Side-chain changes in a nanobody against a Roadblock/LAMTOR2 domain-containing protein

The surface that this nanobody covered on its target, a Roadblock/LAMTOR2 domain-containing protein, ran from a pair of strands and their adjoining loops across to one face of a helix. It offered hydrophobic side chains, exposed backbone and a scattering of charges. All structures and binding effects described here were predicted by computation, and none is an experimental finding.

Target sequence: MAKGLEETLDDLQEIEGVEACILYRIDGVPITLRARGYQEHLLETMFWLEKQIKQVLGEMNKEGLTETIFYFRSNRILMAPSSRSTVLVTITDAEANQQLTSLETLRASKIIGECVT

Starting nanobody sequence: EVQLVESGGGVVQPGGSLRLSCAASGFGYIIQPMYWYRQAAGIERELIARITRDGSTYYVDSVKGRFTISRDNSENTMYLQMNSLRAEDTGLYYCAAIAESIRTGTQYFYWGQGTLVTVSS

Computed backbone of the complex, before any changes:
């Protein structure tokens, strides 16, 4: 199922308004990513995400967390645990269709969980 | 596709120095930031240093002042000069990079396979 991870990120990245999607280990280490349109802030955002994943989402995953959304003036960051050891992150612009991007992020996280399990 | 190949690992006494290299290759890609991570036995892999294409650097506190990251963009090669090595620096050192496809502008994250550094008395 190695093909499933890359294809899933490719599909997610193609959704209008999605600027990046990143698969992380629950300890904050990146596994793979796609990024376009968010390039100027990507490094700072990845640094921040690594801290949040390690500190917050790792613990919250034990409580059955399905999705966390951070709203910024120009962007949204969606985080969904994809397995016991991985987290899927989708970064969108603020004008993206929230219902669609949230649904597709959760769908992708489920597919990823099946690939890594 | 981009490939990252680390070299320069070895065995050294405490207080010694080593220089690691990471050569990046991938026709049709621009190598953007490059990273050094390390992983000691039984410990999570951790970021230790990063350098952007324009030369801006970041270091974690535990290596600041002892390690120097640098890069040669004409050879797509990054270096880590490690001085004043300690036993706690022992581990696998991984190169990582974000590479941008010239054709599509899409950015991808790549890992090297690691080079072993052992600091032992």
């Amino acid at each position: 199922m190695a093909k499933g991870l890359e294809e899933t990120l490719d599909d997610l990245q193609e959704i209008e308004g999605v600027e990046a999607c990143i698969l992380y280990r629950i300890d904050g280490v990146p596994i793979t990513l796609r990024a376009r349109g968010y390039q100027e802030h990507l490094l700072e955002t990845m640094f921040w995400l690594e801290k949040q994943i390690k500190q917050v989402l790792g613990e919250m995953n034990k409580e059955g967390l399905t999705e966390t959304i951070f709203y910024f003036r120009s962007n949204r960051i969606l985080m969904a645990p994809s397995s016991r050891s991985t987290v899927l992150v989708t970064i969108t612009d603020a004008e993206a269709n929230q219902q669609l991007t949230s649904l597709e992020t959760l769908r992708a996280s489920k597919i990823i969980g099946e690939c890594v399990t | 596709e981009v490939q990252l190949v680390e070299s320069g690992g070895g065995v050294v006494q405490p207080g010694g120095s080593l220089r690691l290299s990471c050569a990046a290759s991938g026709f049709g890609y621009i190598i953007q930031p490059m990273y050094w991570y390390r992983q000691a036995a039984g410990i999570e892999r951790e970021l230790i240093a990063r350098i952007t294409r324009d030369g801006s650097t970041y270091y974690v506190d535990s290596v600041k002042g002892r390690f120097t990251i640098s890069r040669d963009n004409s050879e797509n090669t990054m270096y880590l000069q490690m001085n004043s090595l300690r036993a706690e620096d022992t581990g696998l050192y991984y190169c990582a990079a974000i590479a941008e496809s010239i054709r599509t502008g899409t950015q991808y994250f790549y890992w090297g396979q690691g080079t072993l550094v052992t600091v032992s008395s």

Residues are numbered sequentially along each chain, not by an antibody scheme. At the start, the binder's third binding loop, CDR3, lay along target Leu33 to Arg36. Binder Pro33 in CDR1 and Tyr58 in CDR2 met the target helix at Leu43 and Phe47, respectively, while framework Trp111 rested on target Val29 and Pro30. Each mutant was compared with the reference, meaning the best design up to that point, initially the starting nanobody.

The first mutant combined Thr104→Asp, Tyr108→Arg and Phe109→Lys, and its predicted binding could be summed up as far worse. Binder Thr104 had made a backbone hydrogen bond with target Arg36, Tyr108 had leaned on target Arg34, and Phe109 had covered target Pro30, Leu33 and Met46. The mutant could not be placed reliably on the target. A lysine on a hydrophobic patch and an arginine beside another arginine were plausible liabilities, but no change could be blamed individually.

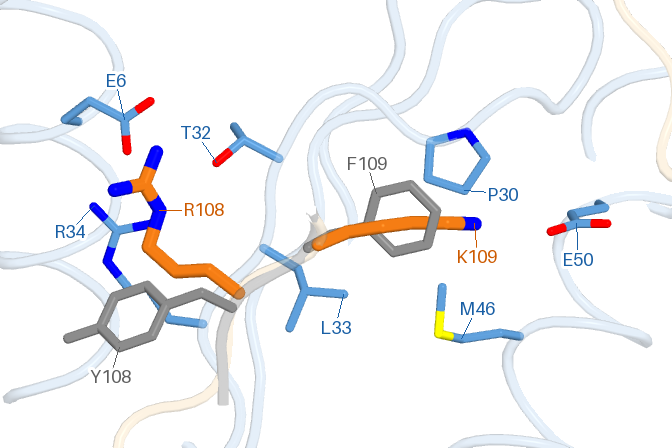
Phe109→Lys and Tyr108→Arg are laid onto the reference pose near target Pro30, Leu33, Arg34 and Met46, with old side chains gray, new ones orange and target residues blue. These views use one predicted model apiece and draw its polar contacts as dashes; the discussion ignores those that don't recur across predictions.

Frankly, the Thr106→Arg mutant looked like a large step backward in the predictions. Binder Thr106 had only grazed target Arg34, Ala35 and Arg36. The arginine formed salt bridges with target Asp10 and Glu14 but also approached the positive Arg34, so repulsion may have offset those gains.

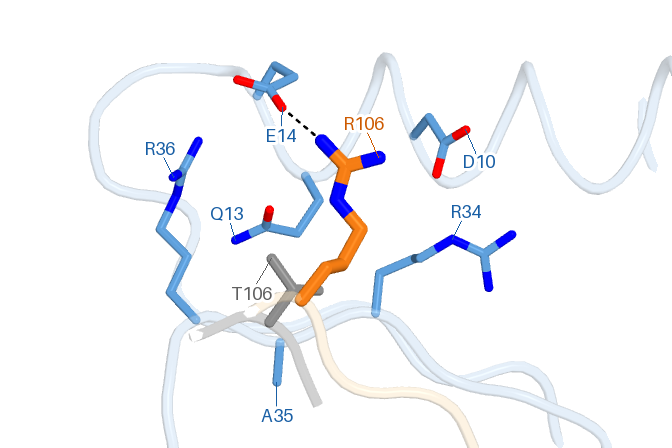
Thr106→Arg is shown with target Asp10, Glu14, Arg34 and Arg36.

Once Thr106→Glu was made, the binder was expected to grip the target far more loosely than the reference did. The glutamate gained a salt bridge with target Arg36, so its own contacts did not explain the loss. Since both charges fared badly, the small, neutral, branched threonine may have mattered for the shape of the loop.

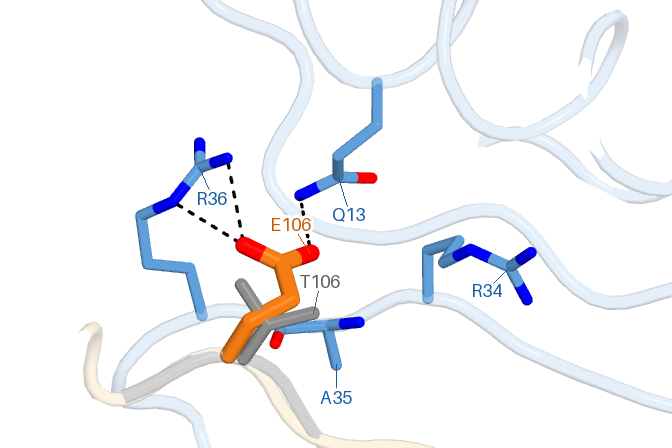
Thr106→Glu is shown with target Gln13, Arg34, Ala35 and Arg36.

The Phe109→Leu change was predicted to leave the nanobody better able to bind. The leucine kept target Pro30 and Leu33, gave up Met46 and added Ile31 and Thr32. Meanwhile binder Ile98 took up target Met46, and binder Tyr37 met target Val29. A smaller, branched hydrophobic side chain probably fitted against the strand better than a rigid ring. This mutant became the reference.

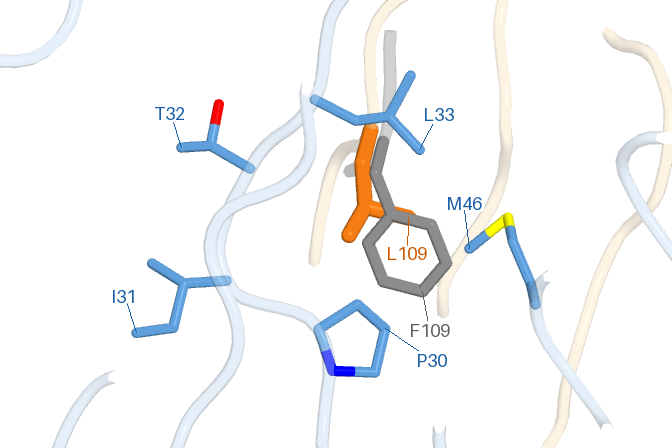
Phe109→Leu is shown with target Pro30, Ile31, Thr32, Leu33 and Met46.

When the binder acquired Thr52→Ile, Tyr58→Glu and Leu109→Val, the complex was computed to be far less stable. Binder Thr52 had only brushed target Leu43, whereas Tyr58 had rested on target Phe47 and Leu109 had lain along the strand. No trustworthy arrangement emerged for the mutant. Valine may have been too short, or glutamate unwelcome beside an aromatic ring, but the effects could not be separated.

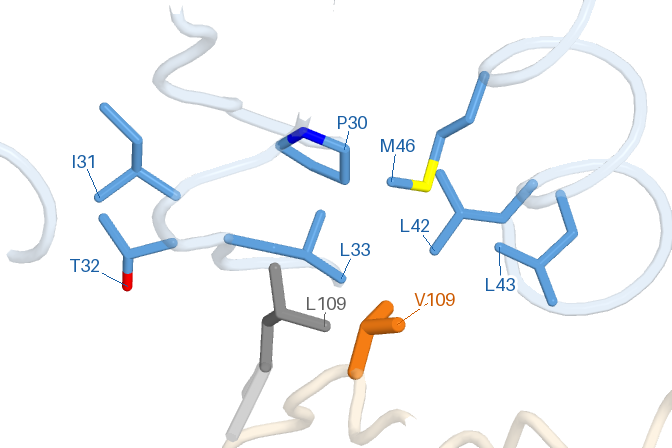
Leu109→Val is shown with target Pro30 to Leu33, Leu43 and Met46.

In a word, the prediction for Gln107→Val was better. Both residues made a backbone-to-backbone hydrogen bond with target Ala35 and lay against it. Valine traded the glutamine's hydrogen bond to the backbone of target Gly37 for packing against Gly37 and Tyr38, and binder Glu100 gained both packing and a hydrogen bond with that tyrosine. A compact nonpolar side chain seemed to suit this spot, and the mutant became the reference.

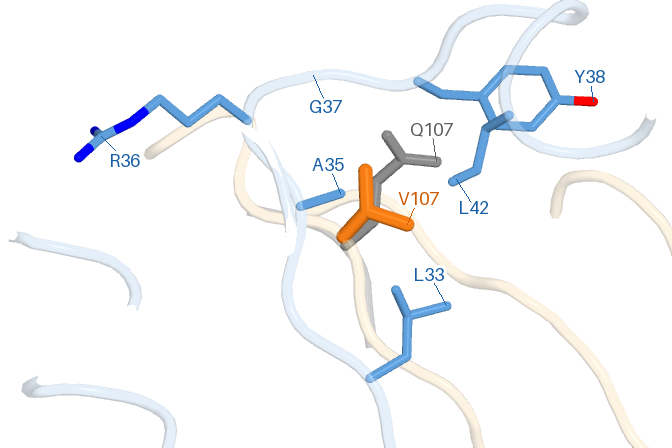
Gln107→Val is shown with target Ala35, Gly37 and Tyr38.

The Leu109→Tyr mutant looked like a step backward in modelled binding. Tyrosine kept target Pro30, Thr32 and Leu33, but it lost Ile31 and reached Met46, much as phenylalanine had. This supported the inference that an aromatic ring fitted here less well than leucine.

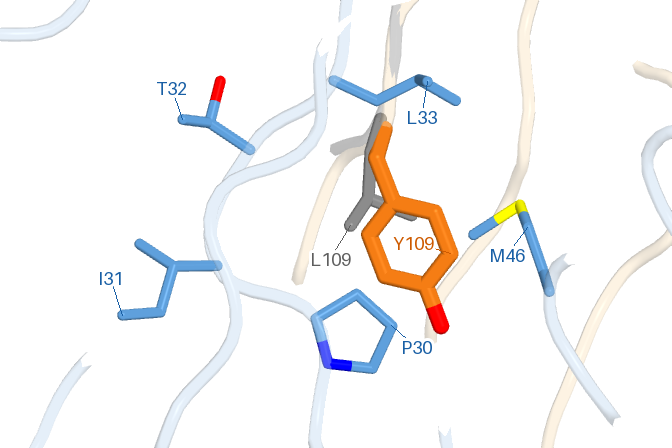
Leu109→Tyr is shown with target Pro30, Ile31, Leu33 and Met46.

With Gln32→Pro in place, the binder was predicted to hold the target far more loosely than the reference did. Binder Gln32, in CDR1, had lain against target Tyr38, which proline scarcely reached. Binder Gly105 also lost its backbone hydrogen bond with target Gly37, although binder Arg50 gained a salt bridge with target Glu50. Proline restricts the backbone and lacks an amide hydrogen, so it may have distorted the loop as well as weakening a contact.

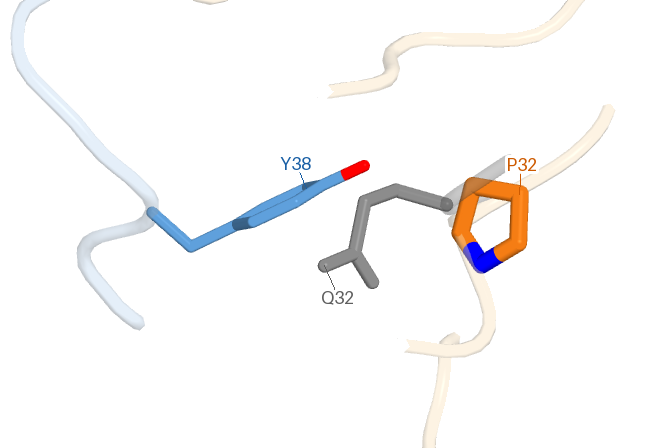
Gln32→Pro is shown with target Tyr38.

Together, Tyr35→Phe, Asp54→Gly and Val107→Ala were expected to leave the nanobody better able to bind. Binder Phe35 settled against target Leu43, which the tyrosine had only skimmed, and binder Arg50 joined it there. Gly54 made no lasting contact, but removed a negative charge from beside target Glu40. Ala107 kept the backbone bond with target Ala35 while losing valine's packing. Closer helix packing and less repulsion were both plausible causes, though no change was isolated. All three were carried forward in the new reference.

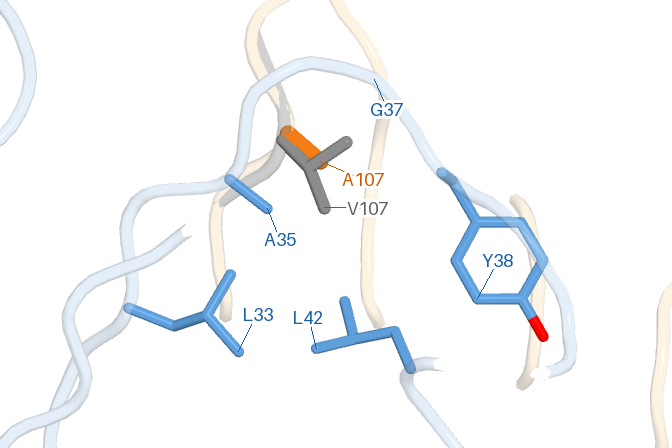
Val107→Ala is shown with target Leu33, Ala35, Gly37 and Tyr38.

After the binder acquired Thr52→Lys, the modelled complex was about as stable as before. The CDR2 threonine had hardly met target Glu40 and Leu43, whereas lysine lay against both and formed a salt bridge with Glu40. The cost of ordering a flexible, charged side chain and stripping its water may have cancelled the gain. The reference kept Thr52.

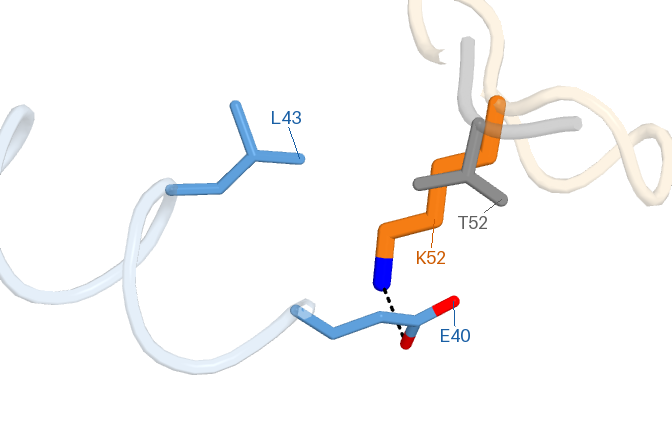
Thr52→Lys is shown with target Glu40 and Leu43.

For Ala107→Phe, the one-word summary of predicted binding was worse. Phenylalanine kept the backbone bond with target Ala35 and added packing there, but binder Glu100 lost its contacts with target Gly37 and Tyr38. The bulky ring may have crowded the meeting point of CDR3 and the target loop.

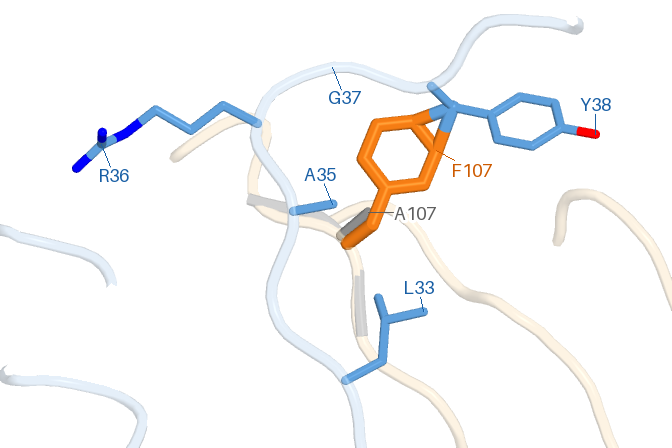
Ala107→Phe is shown with target Ala35, Arg36, Gly37 and Tyr38.

Gln32→Pro, now made on the reference carrying Ala107, looked like a large step backward in computed binding. The glutamine's contact with target Tyr38 disappeared. Binder Arg53 moved against that tyrosine instead, but this apparently could not replace the original contact or the loop shape that supported it.

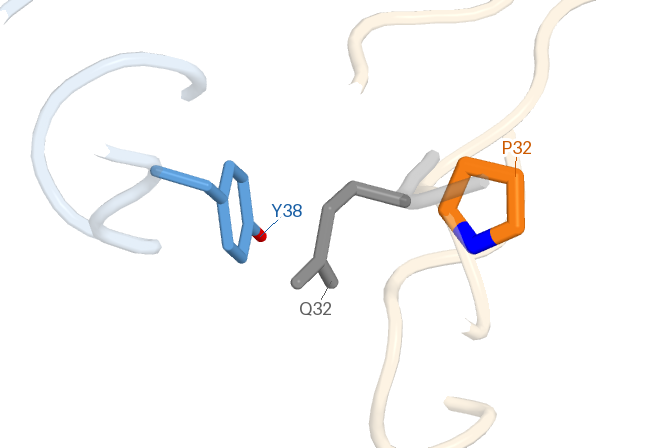
Gln32→Pro is shown beside target Tyr38.

Once Gln32→Pro, Glu100→Arg and Ala107→Gln were made, the predicted grip was far looser than that of the reference. Binder residues 32 and 100 both lost their hold on target Tyr38, and the backbone bond between binder Gly105 and target Gly37 went too, although Gln107 added packing against target Ala35, Gly37 and Tyr38. Proline was the likeliest cause, given its effect alone, but the other changes may have contributed.

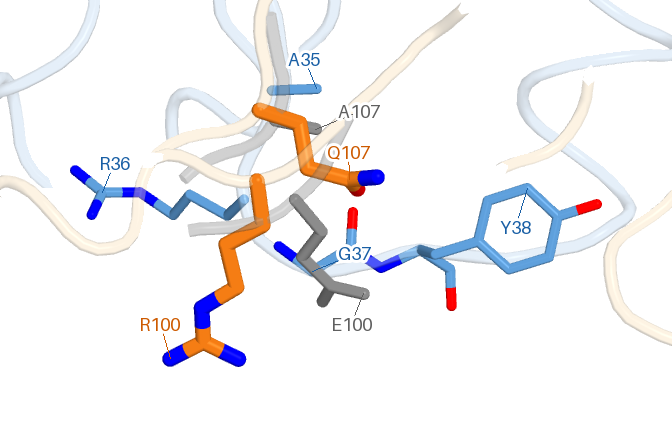
Ala107→Gln and Glu100→Arg are shown with target Ala35 to Tyr38.

The Gly105→Ser change was predicted to leave the nanobody about as able to bind as before. Serine preserved the backbone-to-backbone hydrogen bond with target Gly37 and added no contact. Such a bond needs no particular side chain, which probably explained the tolerance. The reference kept glycine.

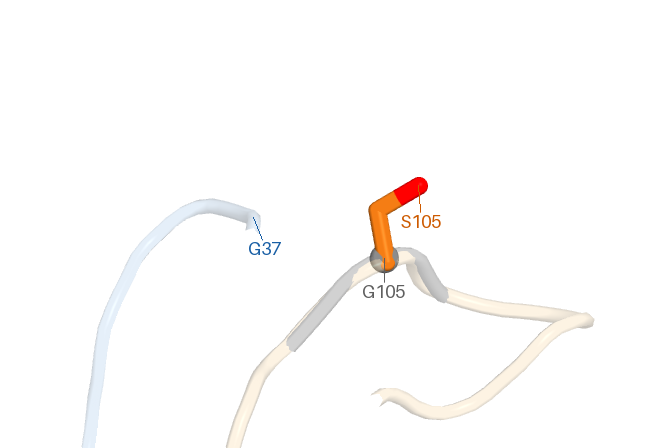
Gly105→Ser is shown with target Gly37.

When the binder took on Tyr29→Phe, Gln32→Pro and Ala107→Phe, the complex was expected to be far less stable. Binder residue 29 had no lasting target contact in either form. Pro32 again lost target Tyr38, while Phe107 lay against target Ala35, Gly37 and Tyr38. The changes at 32 and 107 had each been unfavorable alone, and a new salt bridge between binder Glu44 and target Arg25 apparently did not compensate.

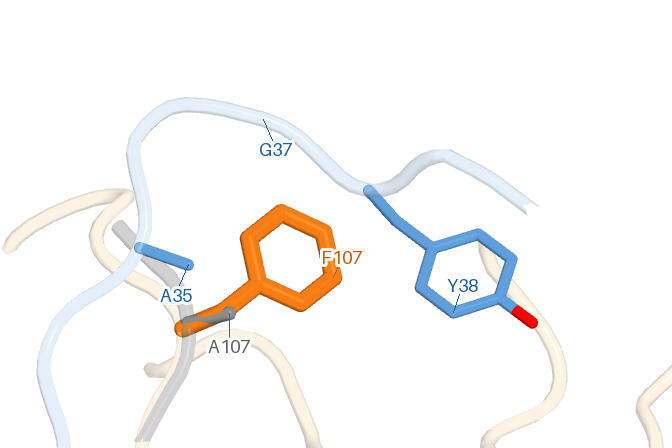
Ala107→Phe is shown with target Ala35, Gly37 and Tyr38.

Put in a word, the predicted effect of Glu100→Leu was neutral. Leucine still touched target Gly37 but could not hydrogen-bond to the backbone of Tyr38. Either that bond was worth little, or new packing, such as binder Ile98 against target Tyr38, made up for it. The change was not kept.

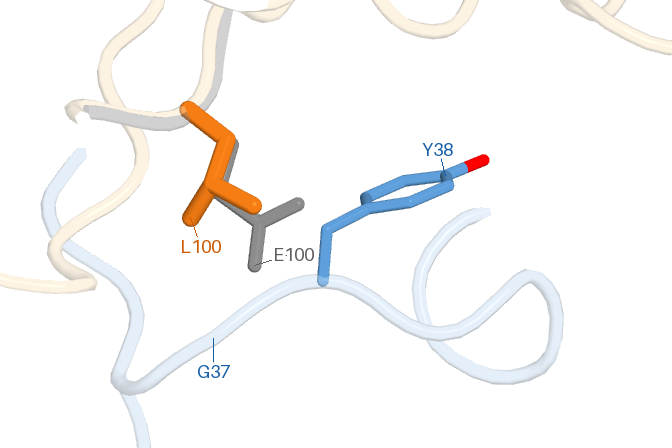
Glu100→Leu is shown with target Gly37 and Tyr38.

Frankly, the Tyr58→Asn mutant looked like a wash in the predictions. Asparagine gave up the tyrosine's contact with target Phe47 and made no steady one of its own, suggesting that this aromatic pairing contributed little. The reference stayed as it was.

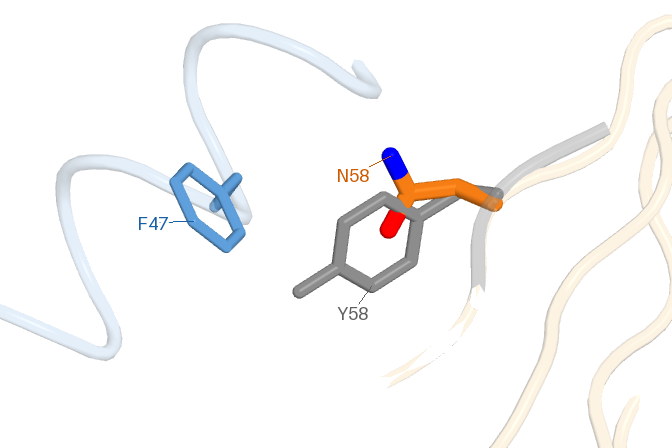
Tyr58→Asn is shown with target Phe47.

With Glu100→Arg made alone, the binder was computed to grip about as tightly as the reference did. Like leucine, arginine kept target Gly37 and lost the hydrogen bond to Tyr38, while binder Ile98 met that tyrosine. Charge seemed to matter little here, which further implicated proline in the earlier mutant containing both changes. Glu100 was retained.

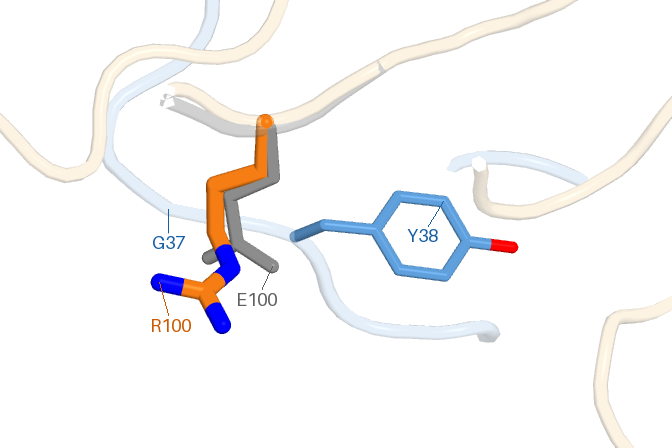
Glu100→Arg is shown with target Gly37 and Tyr38.

The best design overall differed from the start by Tyr35→Phe, Asp54→Gly, Gln107→Ala and Phe109→Leu. It was predicted to bind far better than the starting nanobody, and its interface was modelled with confidence.

Final nanobody sequence: EVQLVESGGGVVQPGGSLRLSCAASGFGYIIQPMFWYRQAAGIERELIARITRGGSTYYVDSVKGRFTISRDNSENTMYLQMNSLRAEDTGLYYCAAIAESIRTGTAYLYWGQGTLVTVSS

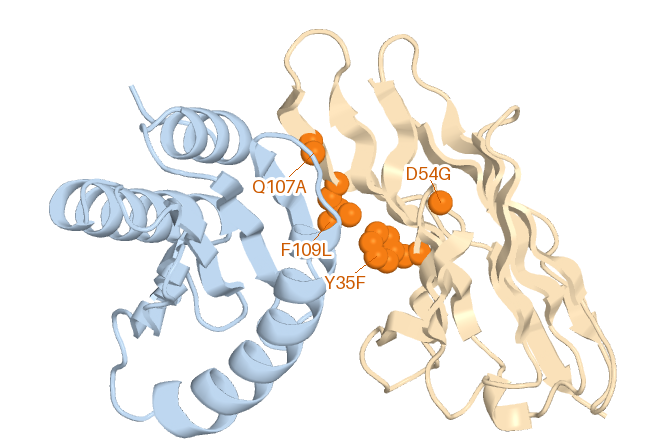
The whole final complex is shown with the target pale blue, the binder pale orange and the side chains that differ from the start as orange spheres.

Along the target's strand and neighboring loops, the predictions favored well-fitted hydrophobic side chains and backbone pairing. Binder position 109 did best with leucine, rather than an aromatic ring, against target Pro30 and Thr32, beside the never-varied Trp111. Binder positions 105 and 107 supplied backbone hydrogen bonds to target Gly37 and Ala35 and suited small residues: glycine or serine at 105, and alanine or valine at 107. Glutamine at binder position 32 covered target Tyr38. Toward the helix, the favored design put Phe35 against target Leu43 and removed the acid at 54 near target Glu40, though those changes were assessed only together with Ala107.

The predictions argued against proline at binder position 32, either charge at 106 and a bulky ring at 107, and against charging 104, 108 and 109 together. Binder positions 52, 58 and 100 tolerated the single changes tried. Added salt bridges brought no predicted gain, so the binder favored for this surface was one with compact nonpolar contacts and its backbone hydrogen bonds intact.